Engineer: The target is a BZIP domain-containing protein from Pseudomonadota: MTAVHLEDKDEILFRQIHPSFIQDGELSSQPFTPTSQAFAPTPKDEGYLSVDRSSMTSAGDSYRLFTSNGHASSAVYGVTVGEFCEQAIACIQAPIQASENQTANPAHALADYNPHKSGQQKNKAKRLKQRAIARGRLHP

The starting antibody Fv, numbered sequentially along each chain, is: VH: QVQLVQSGAEVKKPGASVKVSCKASGYSFTYGEISWVRQAPGQGLEWMGWIKSYNGNTNYAQKLQGRVTMTTDTSTSTAYMELRSLRSDDTAVYYCARERLIRDEVSMLWGRGTLVTVSS VL: DIQMTQSPSSVSASVGDRVTITCRASQGIYNDLAWYQQKPGKAPKLLIYAASNLLSGVPSRFSGSGSGTDFTLTISSLQPEDFATYYCQQDDSSPYTFGGGTKVEIK

Predicted complex (target, then binder):
């Protein structure tokens, strides 16, 4: 199957924030915020950042599915397809089929950082973090 | 400490291919990217592309797409750039550069360059 | 392709002078800009990444500023070893184009 790009620039993509990627917030309404590492792929991710499509799930349902599969998350934040696109990061559909160890996730998508070197991925992640913080925490 | 050692100068005829090597001395290149940049005599720098040393993924300048192949051999810590269907305007010094993050800072090393001359 | 326009193409200045080199991108590139120094017969050397981040080992007289389309490299007090050609490069999106270069010569 050829990669299917997400084209709705306004669609929010949900990102789970691992507990190790949080920092003290500057606002009393946001006592913690994500660090930029939450928005950059690790070497094991092979240049892809995992997100869930808001057109196919909610922030709460995205969180519950992620944590029910045994993964740790402190919050859900959002970055739009358009915000990724501004950073020259394409977003592609990547639905997850059910398996022995994983519930199906038809809302799954990938942000493709592979066109960018590691230093550039980090710099783009800083800018995407700011967009996510400005949007505010989506879950809880 | 770490040096990038490039293969020697080459003279080629139009239509031929050239393969320039870039070997990391002193340790393996498990992380980061190897970039290739060329410079025609008396001219500025031209980005050719890069390859991720970890997984072999490449990104080529569009004008070179179809003529260039970049590879790595992790067992020898060597990167290669092959340019095919050479033309006289491919005469240039070809540089490799290794970029990686160390403690969230960019680190960059350059080879000394390989002169490739394309003449009839 | 994003075109990078450097100015001036050359500058002649005295030791101790402040030298300013500009780079303009044909579209917004945020702060995704690097500055390189190249001496004759040598490979380029990265000085600054992400518009303003000085690499370790680069003298503090070098600084970078700018965002969007307009960027500046400044040498606060020119030294004899700063004779070189300076290039900007955008690294926002492929192809990662260089500017045409600025040759700095000491009077």
């Amino acid at each position: 199957m050829t990669a299917v790009h997400l084209e709705d620039k306004d669609e929010i993509l949900f990102r789970q924030i691992h507990p190790s990627f949080i920092q003290d917030g500057e606002l009393s309404s946001q006592p913690f915020t994500p660090t930029s590492q939450a928005f950059a792929p690790t070497p094991k991710d092979e240049g892809y950042l995992s997100v869930d499509r808001s057109s196919m799930t909610s922030a709460g349902d995205s969180y519950r599915l992620f944590t029910s599969n045994g993964h740790a998350s402190s919050a859900v934040y959002g970055v739009t397809v358009g915000e990724f696109c501004e950073q020259a990061i394409a977003c592609i559909q990547a639905p997850i089929q059910a398996s022995e160890n994983q519930t199906a996730n038809p809302a799954h998508a990938l942000a493709d950082y592979n066109p960018h070197k590691s230093g550039q991925q980090k710099n783009k992640a800083k800018r995407l973090k700011q967009r996510a913080i400005a949007r505010g925490r989506l879950h809880p | 400490q770490v040096q990038l050692v490039q293969s020697g100068a080459e003279v080629k005829k139009p239509g031929a291919s050239v393969k320039v090597s870039c070997k990391a001395s002193g340790y393996s290149f498990t992380y980061g990217e190897i970039s290739w940049v060329r410079q025609a005599p008396g001219q500025g720098l031209e980005w050719m592309g890069w390859i991720k040393s970890y997984n072999g993924n490449t990104n080529y300048a569009q004008k070179l797409q179809g003529r260039v192949t970049m590879t790595t051999d992790t067992s020898t810590s060597t990167a290669y750039m092959e340019l095919r269907s050479l033309r006289s305007d491919d005469t240039a010094v070809y540089y490799c550069a290794r970029e990686r993050l160390i403690r969230d800072e960019v680190s960059m090393l350059w080879g000394r360059g390989t002169l490739v001359t394309v003449s009839s | 392709d994003i075109q990078m326009t450097q100015s001036p193409s050359s500058v002649s200045a005295s030791v101790g002078d402040r030298v300013t080199i500009t780079c303009r991108a044909s579209q917004g590139i945020y702060n995704d800009l690097a500055w390189y120094q190249q001496k004759p017969g040598k490979a380029p050397k990265l000085l600054i990444y992400a518009a303003s981040n000085l690499l370790s080992g680069v003298p503090s007289r070098f600084s970078g500023s700018g965002s969007g389309t307009d960027f500046t490299l400044t040498i606060s007090s020119l030294q004899p070893e700063d004779f070189a050609t300076y290039y900007c490069q955008q690294d926002d999106s492929s192809p990662y184009t260089f500017g045409g270069g600025t040759k700095v010569e000491i009077k």

Analyst: All structures and outcomes here are inferred from computed predictions rather than measured.

Engineer: What happens with threonine in place of VH Glu33 and glutamate in place of VL Asn31?

Analyst: The pair is predicted to diminish binding sharply, so the starting design remains the running best. VH Glu33 lay against target Lys117 and hydrogen-bonded to target Ser118, while VL Asn31 bonded to the target's Asn123 and Arg127. The mutant cannot be placed reliably on the target, so its contacts are unknown and either edit could be responsible.

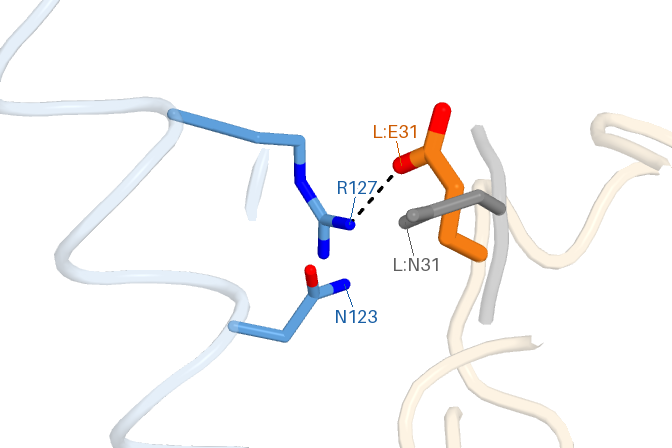
Glutamate in place of VL Asn31 near target Asn123 and Arg127, with the old side chain gray, the new one orange and target residues blue. These views use one predicted model apiece and draw its polar contacts as dashes; the text counts only contacts that most of the models share.

Engineer: How about serine in place of VL Ala50 and phenylalanine in place of VL Tyr96?

Analyst: Predicted binding is essentially unchanged, and neither edit is kept. Lacking the hydroxyl, VL Phe96 loses hydrogen bonds to target His116 and the backbone of target Pro115, while VL Ser50 only grazes the target. Those bonds may matter little, or a new salt bridge from VH Asp104 to target Lys122 may compensate.

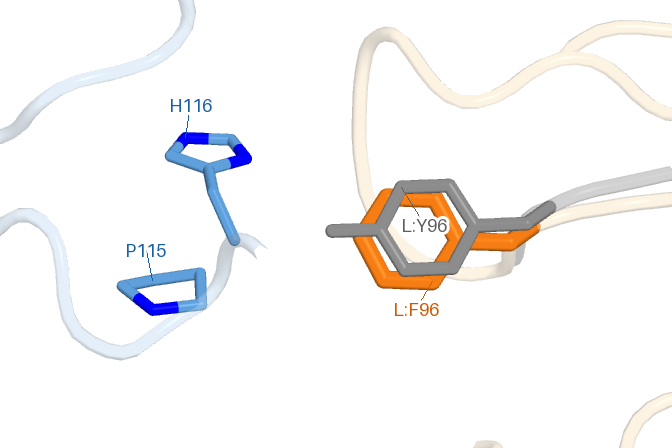
Phenylalanine in place of VL Tyr96, beside target Pro115 and His116.

Engineer: And histidine in place of VL Asp92, with alanine in place of VL Ser94?

Analyst: This mutant is predicted to boost binding and becomes the running best. VL His92 trades a salt bridge with target Lys124 for a hydrogen bond and keeps the backbone bond to it. It also rests against target Gln87 and bonds to the backbone of target Glu86. VL position 94 makes no lasting contact either way, so histidine's wider reach is the likelier explanation.

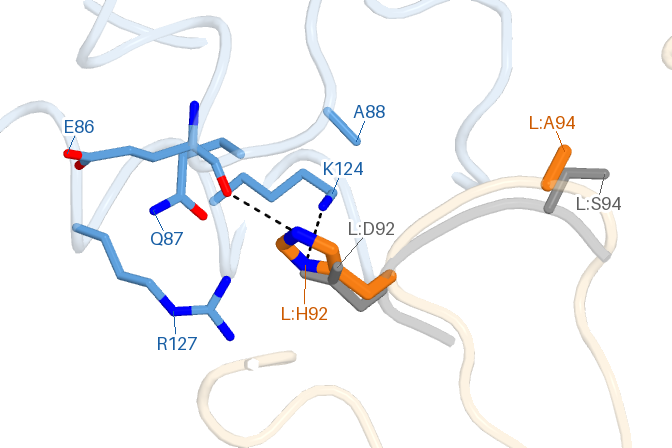
Histidine in place of VL Asp92 and alanine in place of VL Ser94, with target Glu86, Gln87 and Lys124.

Engineer: What about tryptophan in place of VL Tyr30 and glutamate in place of VL Tyr96?

Analyst: Together they are predicted to stabilize the complex greatly, and both carry forward. VL Glu96 exchanges tyrosine's hydrogen bonds for a salt bridge with target Lys117, a lysine that also pairs with VH Glu99. VL Trp30 covers the target's Glu86 and Arg127 as tyrosine did, but no longer its Gln87. The added charge pair plausibly helps, though neither edit is seen alone.

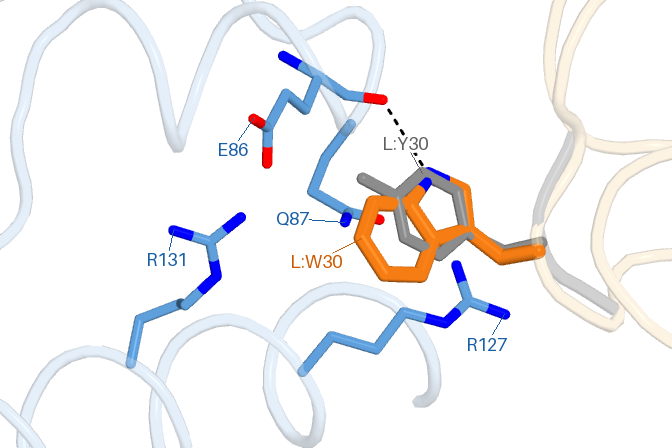
Tryptophan in place of VL Tyr30, near target Glu86, Gln87 and Arg127.

Engineer: What comes of isoleucine in place of VH Leu101 and tryptophan in place of VL Asn31?

Analyst: They are predicted to destabilize the complex severely, so the running best stands. VH Leu101 leaned on target Lys122, whereas isoleucine, which branches closer to the backbone, finds no consistent contact. VL Trp31 lies against target Arg127 but loses asparagine's hydrogen bond to it. Either change in shape could be costly.

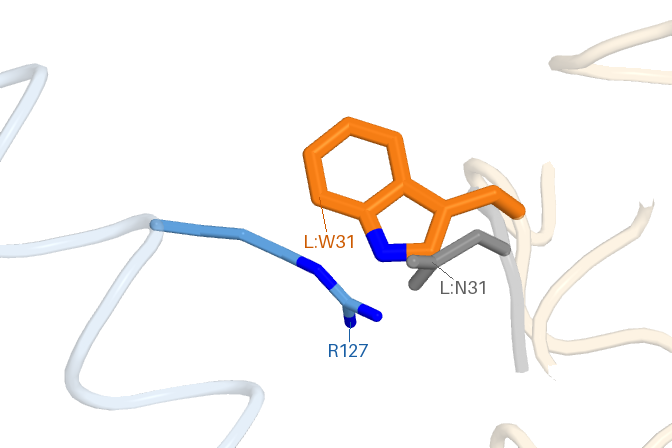
Tryptophan in place of VL Asn31, beside target Arg127.

Engineer: And threonine in place of VH Trp50, with tyrosine in place of VL Asp32?

Analyst: Binding is predicted to diminish greatly, and both are dropped. The broad ring of VH Trp50 spanned the target's Pro115, His116 and Lys117; threonine reaches only the lysine. VL Tyr32 contacts the target's Gln87 and Lys124 but gives up the salt bridge to its Arg127. New hydrogen bonds to target Asn114 apparently cannot repay these losses.

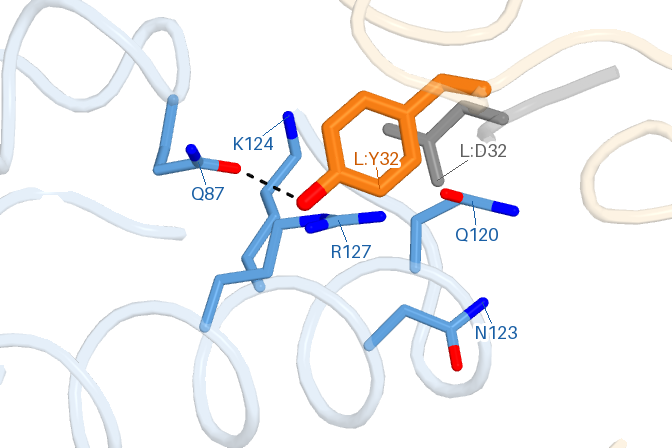
Tyrosine in place of VL Asp32, near target Gln87, Lys124 and Arg127.

Engineer: How does phenylalanine in place of VH Tyr54 fare, with serine in place of VL Asp91?

Analyst: The complex is predicted to be about as stable as before, so neither is adopted. VH position 54 has no persistent contact with either ring. VL Ser91 touches and hydrogen-bonds to target Gln120, much as aspartate did with its backbone, suggesting that the charge there is dispensable.

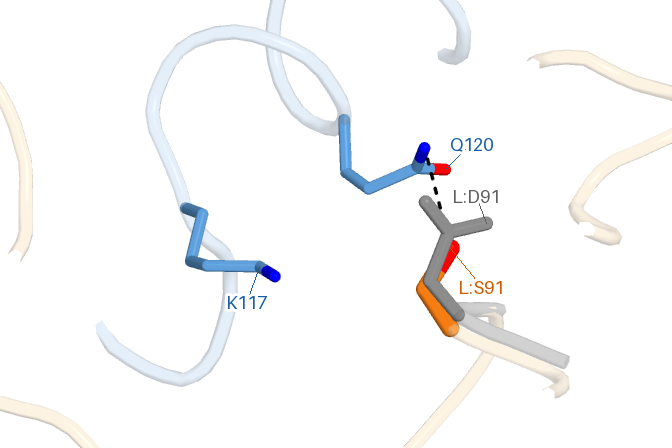
Serine in place of VL Asp91, with target Lys117 and Gln120.

Engineer: What about serine in place of VL Asp32 and tyrosine in place of VL Glu96?

Analyst: This mutant is predicted to destabilize the complex strongly and is set aside. VL Ser32 reduces the salt bridge with target Arg127 to a hydrogen bond. VL Tyr96 regains its bond to the backbone of target Pro115 but forfeits the bridge to target Lys117. Neutral polar groups seem poor substitutes for acids against this basic surface.

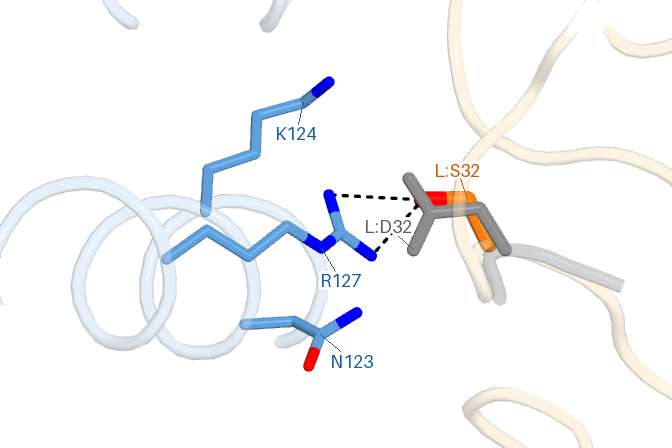
Serine in place of VL Asp32, near target Asn123, Lys124 and Arg127.

Engineer: Suppose VH takes glutamine in place of Glu33, aspartate in place of Ser35 and glutamine in place of Lys52?

Analyst: That is predicted to diminish binding, and none is kept. VH Asp35 gains a salt bridge to target Lys117, but VH Glu99 loses its own, so the new acid may merely compete. VH Gln33 drops the bond to target Ser118, VH Gln52 bonds to the target backbone at Asn114 instead of His116, and VH Trp50 loses much of its contact.

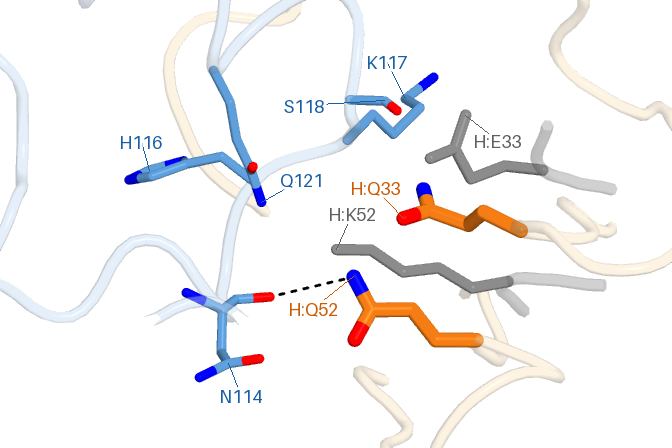
Glutamine in place of both VH Glu33 and VH Lys52, with target Asn114, His116, Lys117 and Ser118.

Engineer: And histidine in place of VH Trp50, leucine in place of VH Asn57 and glutamate in place of VL Trp30?

Analyst: The prediction is a destabilized complex, leaving the running best unchanged. The smaller VH His50 keeps the target's Lys117 but loses its Pro115 and His116. VL Glu30 bonds to target Gln87 yet brings negative charge close to target Glu86, probably causing repulsion. VH Leu57 settles against target Asn114, apparently too little to compensate.

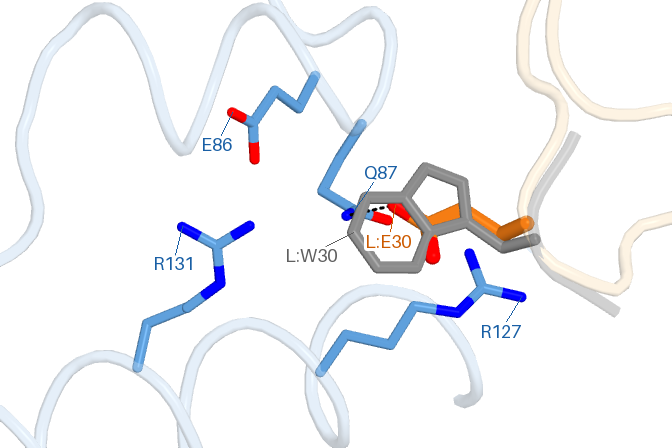
Glutamate in place of VL Trp30, near target Glu86, Gln87 and Arg127.

Engineer: What follows from glutamate in place of VL Asp32 and leucine in place of VL Glu96?

Analyst: These edits are predicted to diminish binding steeply and are discarded. VL Glu32 forms salt bridges with the target's Lys124 and Arg127, although VL His92 loses its bond to target Glu86. VL Leu96 touches target Lys117 without balancing its charge. That looks the likelier cause, but the longer acid may also disturb its neighbors.

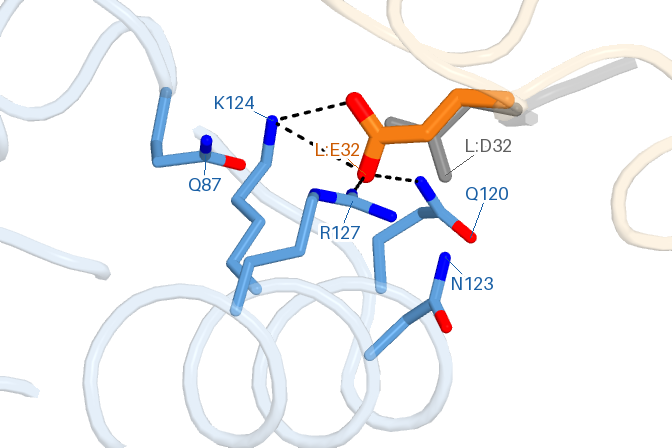
Glutamate in place of VL Asp32, near target Asn123, Lys124 and Arg127.

Engineer: How about isoleucine in place of VH Val106, phenylalanine in place of VL Trp30 and leucine in place of VL Asp91?

Analyst: A boost in binding is predicted, and all three join the running best. VL Phe30 loses a hydrogen bond to the backbone of target Glu86 but lies across the target's Glu86, Gln87 and Arg127. VL Leu91 stays against target Gln120 without the earlier hydrogen bond, and VH Ile106 just brushes target Gly119. A better nonpolar fit may outweigh the lost bonds, though no single edit can be credited.

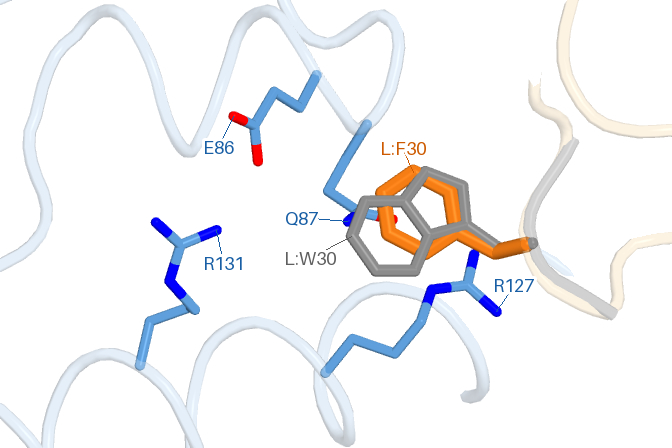
Phenylalanine in place of VL Trp30, with target Glu86, Gln87 and Arg127.

Engineer: What about valine in place of VH Glu33, tryptophan in place of VH Glu99 and serine in place of VL Asn31?

Analyst: They are predicted to destabilize the complex greatly, and none carries forward. No trustworthy bound arrangement emerges, so only the old contacts offer clues. Both VH glutamates lay against target Lys117, and VL Asn31 bonded to the target's Asn123 and Arg127. Replacing acids around a lysine with hydrophobic groups is plausibly costly.

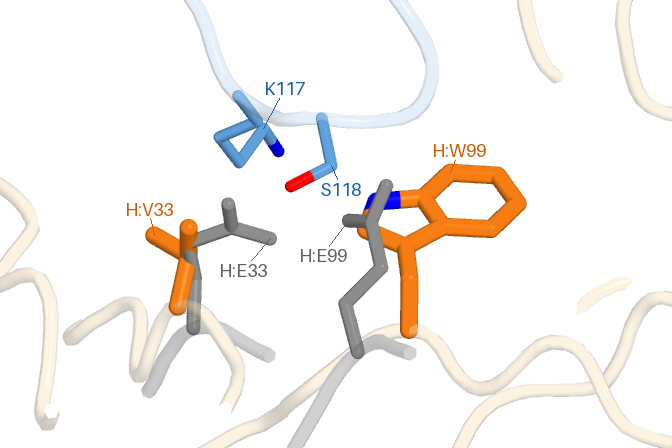
Tryptophan in place of VH Glu99 and valine in place of VH Glu33, laid onto the earlier design's pose beside target Lys117 and Ser118.

Engineer: And glutamine in place of VH Glu33, with tyrosine in place of VH Glu99?

Analyst: Again binding is predicted to diminish sharply, and the running best holds. This mutant's placement is also too uncertain to read contacts from. VH Gln33 allowed a defined complex in an earlier mutant, which hints that losing the VH Glu99 salt bridge to target Lys117, or crowding that site with a ring, adds to the damage.

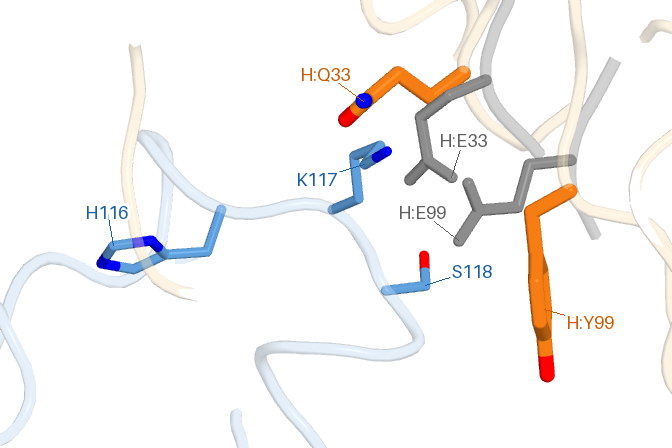
Tyrosine in place of VH Glu99 and glutamine in place of VH Glu33, laid onto the earlier design's pose beside target His116, Lys117 and Ser118.

Engineer: What happens with isoleucine in place of VH Tyr54, aspartate in place of VH Glu99 and glycine in place of VL Asn31?

Analyst: Predicted binding stays about level, so the edits are not retained. VH Asp99 preserves the salt bridge to target Lys117, suggesting that charge matters more than length here. VH Ile54 loses only a glancing contact with target Pro43. VL Gly31 gives up the bonds to the target's Asn123 and Arg127, which therefore seem expendable.

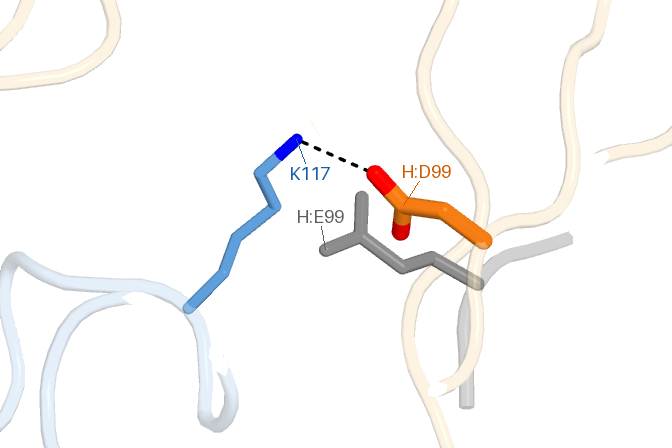
Aspartate in place of VH Glu99, beside target Lys117.

Engineer: And threonine in place of VH Asn59, threonine in place of VL Asp32 and phenylalanine in place of VL Leu91?

Analyst: This mutant is predicted to destabilize the complex severely and is dropped. VL Thr32 loses the salt bridges to the target's Lys124 and Arg127 and the bond to its Asn123. VH Thr59 no longer bonds to the backbone of target Pro115, and contacts with target Lys122 also go. VL Phe91 still rests on target Gln120, so the lost polar contacts are the more obvious suspects.

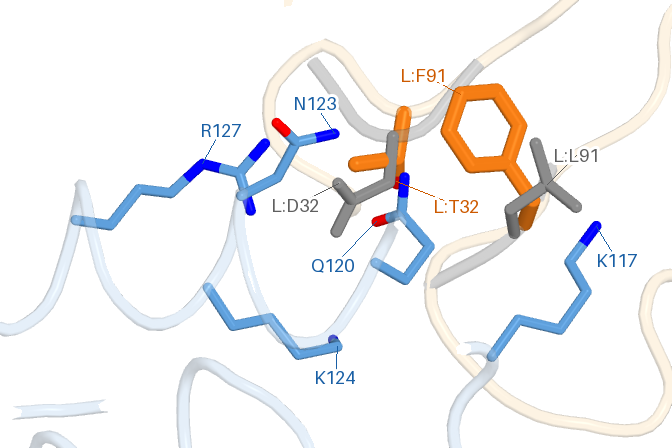
Threonine in place of VL Asp32 and phenylalanine in place of VL Leu91, with target Gln120, Asn123, Lys124 and Arg127.

Engineer: Which design comes out best overall?

Analyst: It carries VH Ile106 with VL Phe30, Leu91, His92, Ala94 and Glu96, which together are predicted to boost binding greatly over the start, with a confidently modelled interface. Its sequence is: VH: QVQLVQSGAEVKKPGASVKVSCKASGYSFTYGEISWVRQAPGQGLEWMGWIKSYNGNTNYAQKLQGRVTMTTDTSTSTAYMELRSLRSDDTAVYYCARERLIRDEISMLWGRGTLVTVSS VL: DIQMTQSPSSVSASVGDRVTITCRASQGIFNDLAWYQQKPGKAPKLLIYAASNLLSGVPSRFSGSGSGTDFTLTISSLQPEDFATYYCQQLHSAPETFGGGTKVEIK

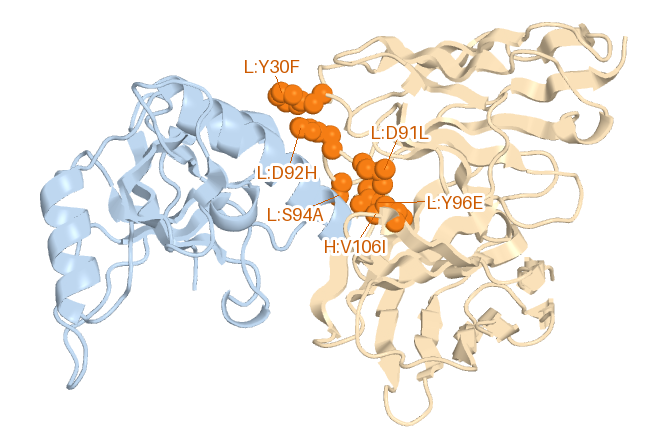
The whole final complex, with the target pale blue, the binder pale orange and side chains that differ from the start as orange spheres.

Engineer: So what does this target want from a binder?

Analyst: The edits always came in groups, so individual roles are inferences. The predictions favor acids facing the target's basic residues: VH Glu33, VL Glu96 and glutamate or aspartate at VH position 99 around target Lys117, and VL Asp32 by the target's Lys124 and Arg127.

They also favor the broad ring of VH Trp50 over the target's Pro115 to Lys117, with VH Lys52 and Asn59 bonding to that loop's backbone and VH Leu101 and Asp104 meeting target Lys122. In VL, they prefer an aromatic at 30 across the target's Glu86 and Arg127, histidine at 92 between its Gln87 and Lys124, and a side chain at 91, which need not be charged, against its Gln120.

They disfavor stripping away the key acids, shrinking VH Trp50, putting a bulky ring at VL position 31 or setting negative charge beside target Glu86. An extra acid near target Lys117 is not expected to help if it merely displaces an existing partner.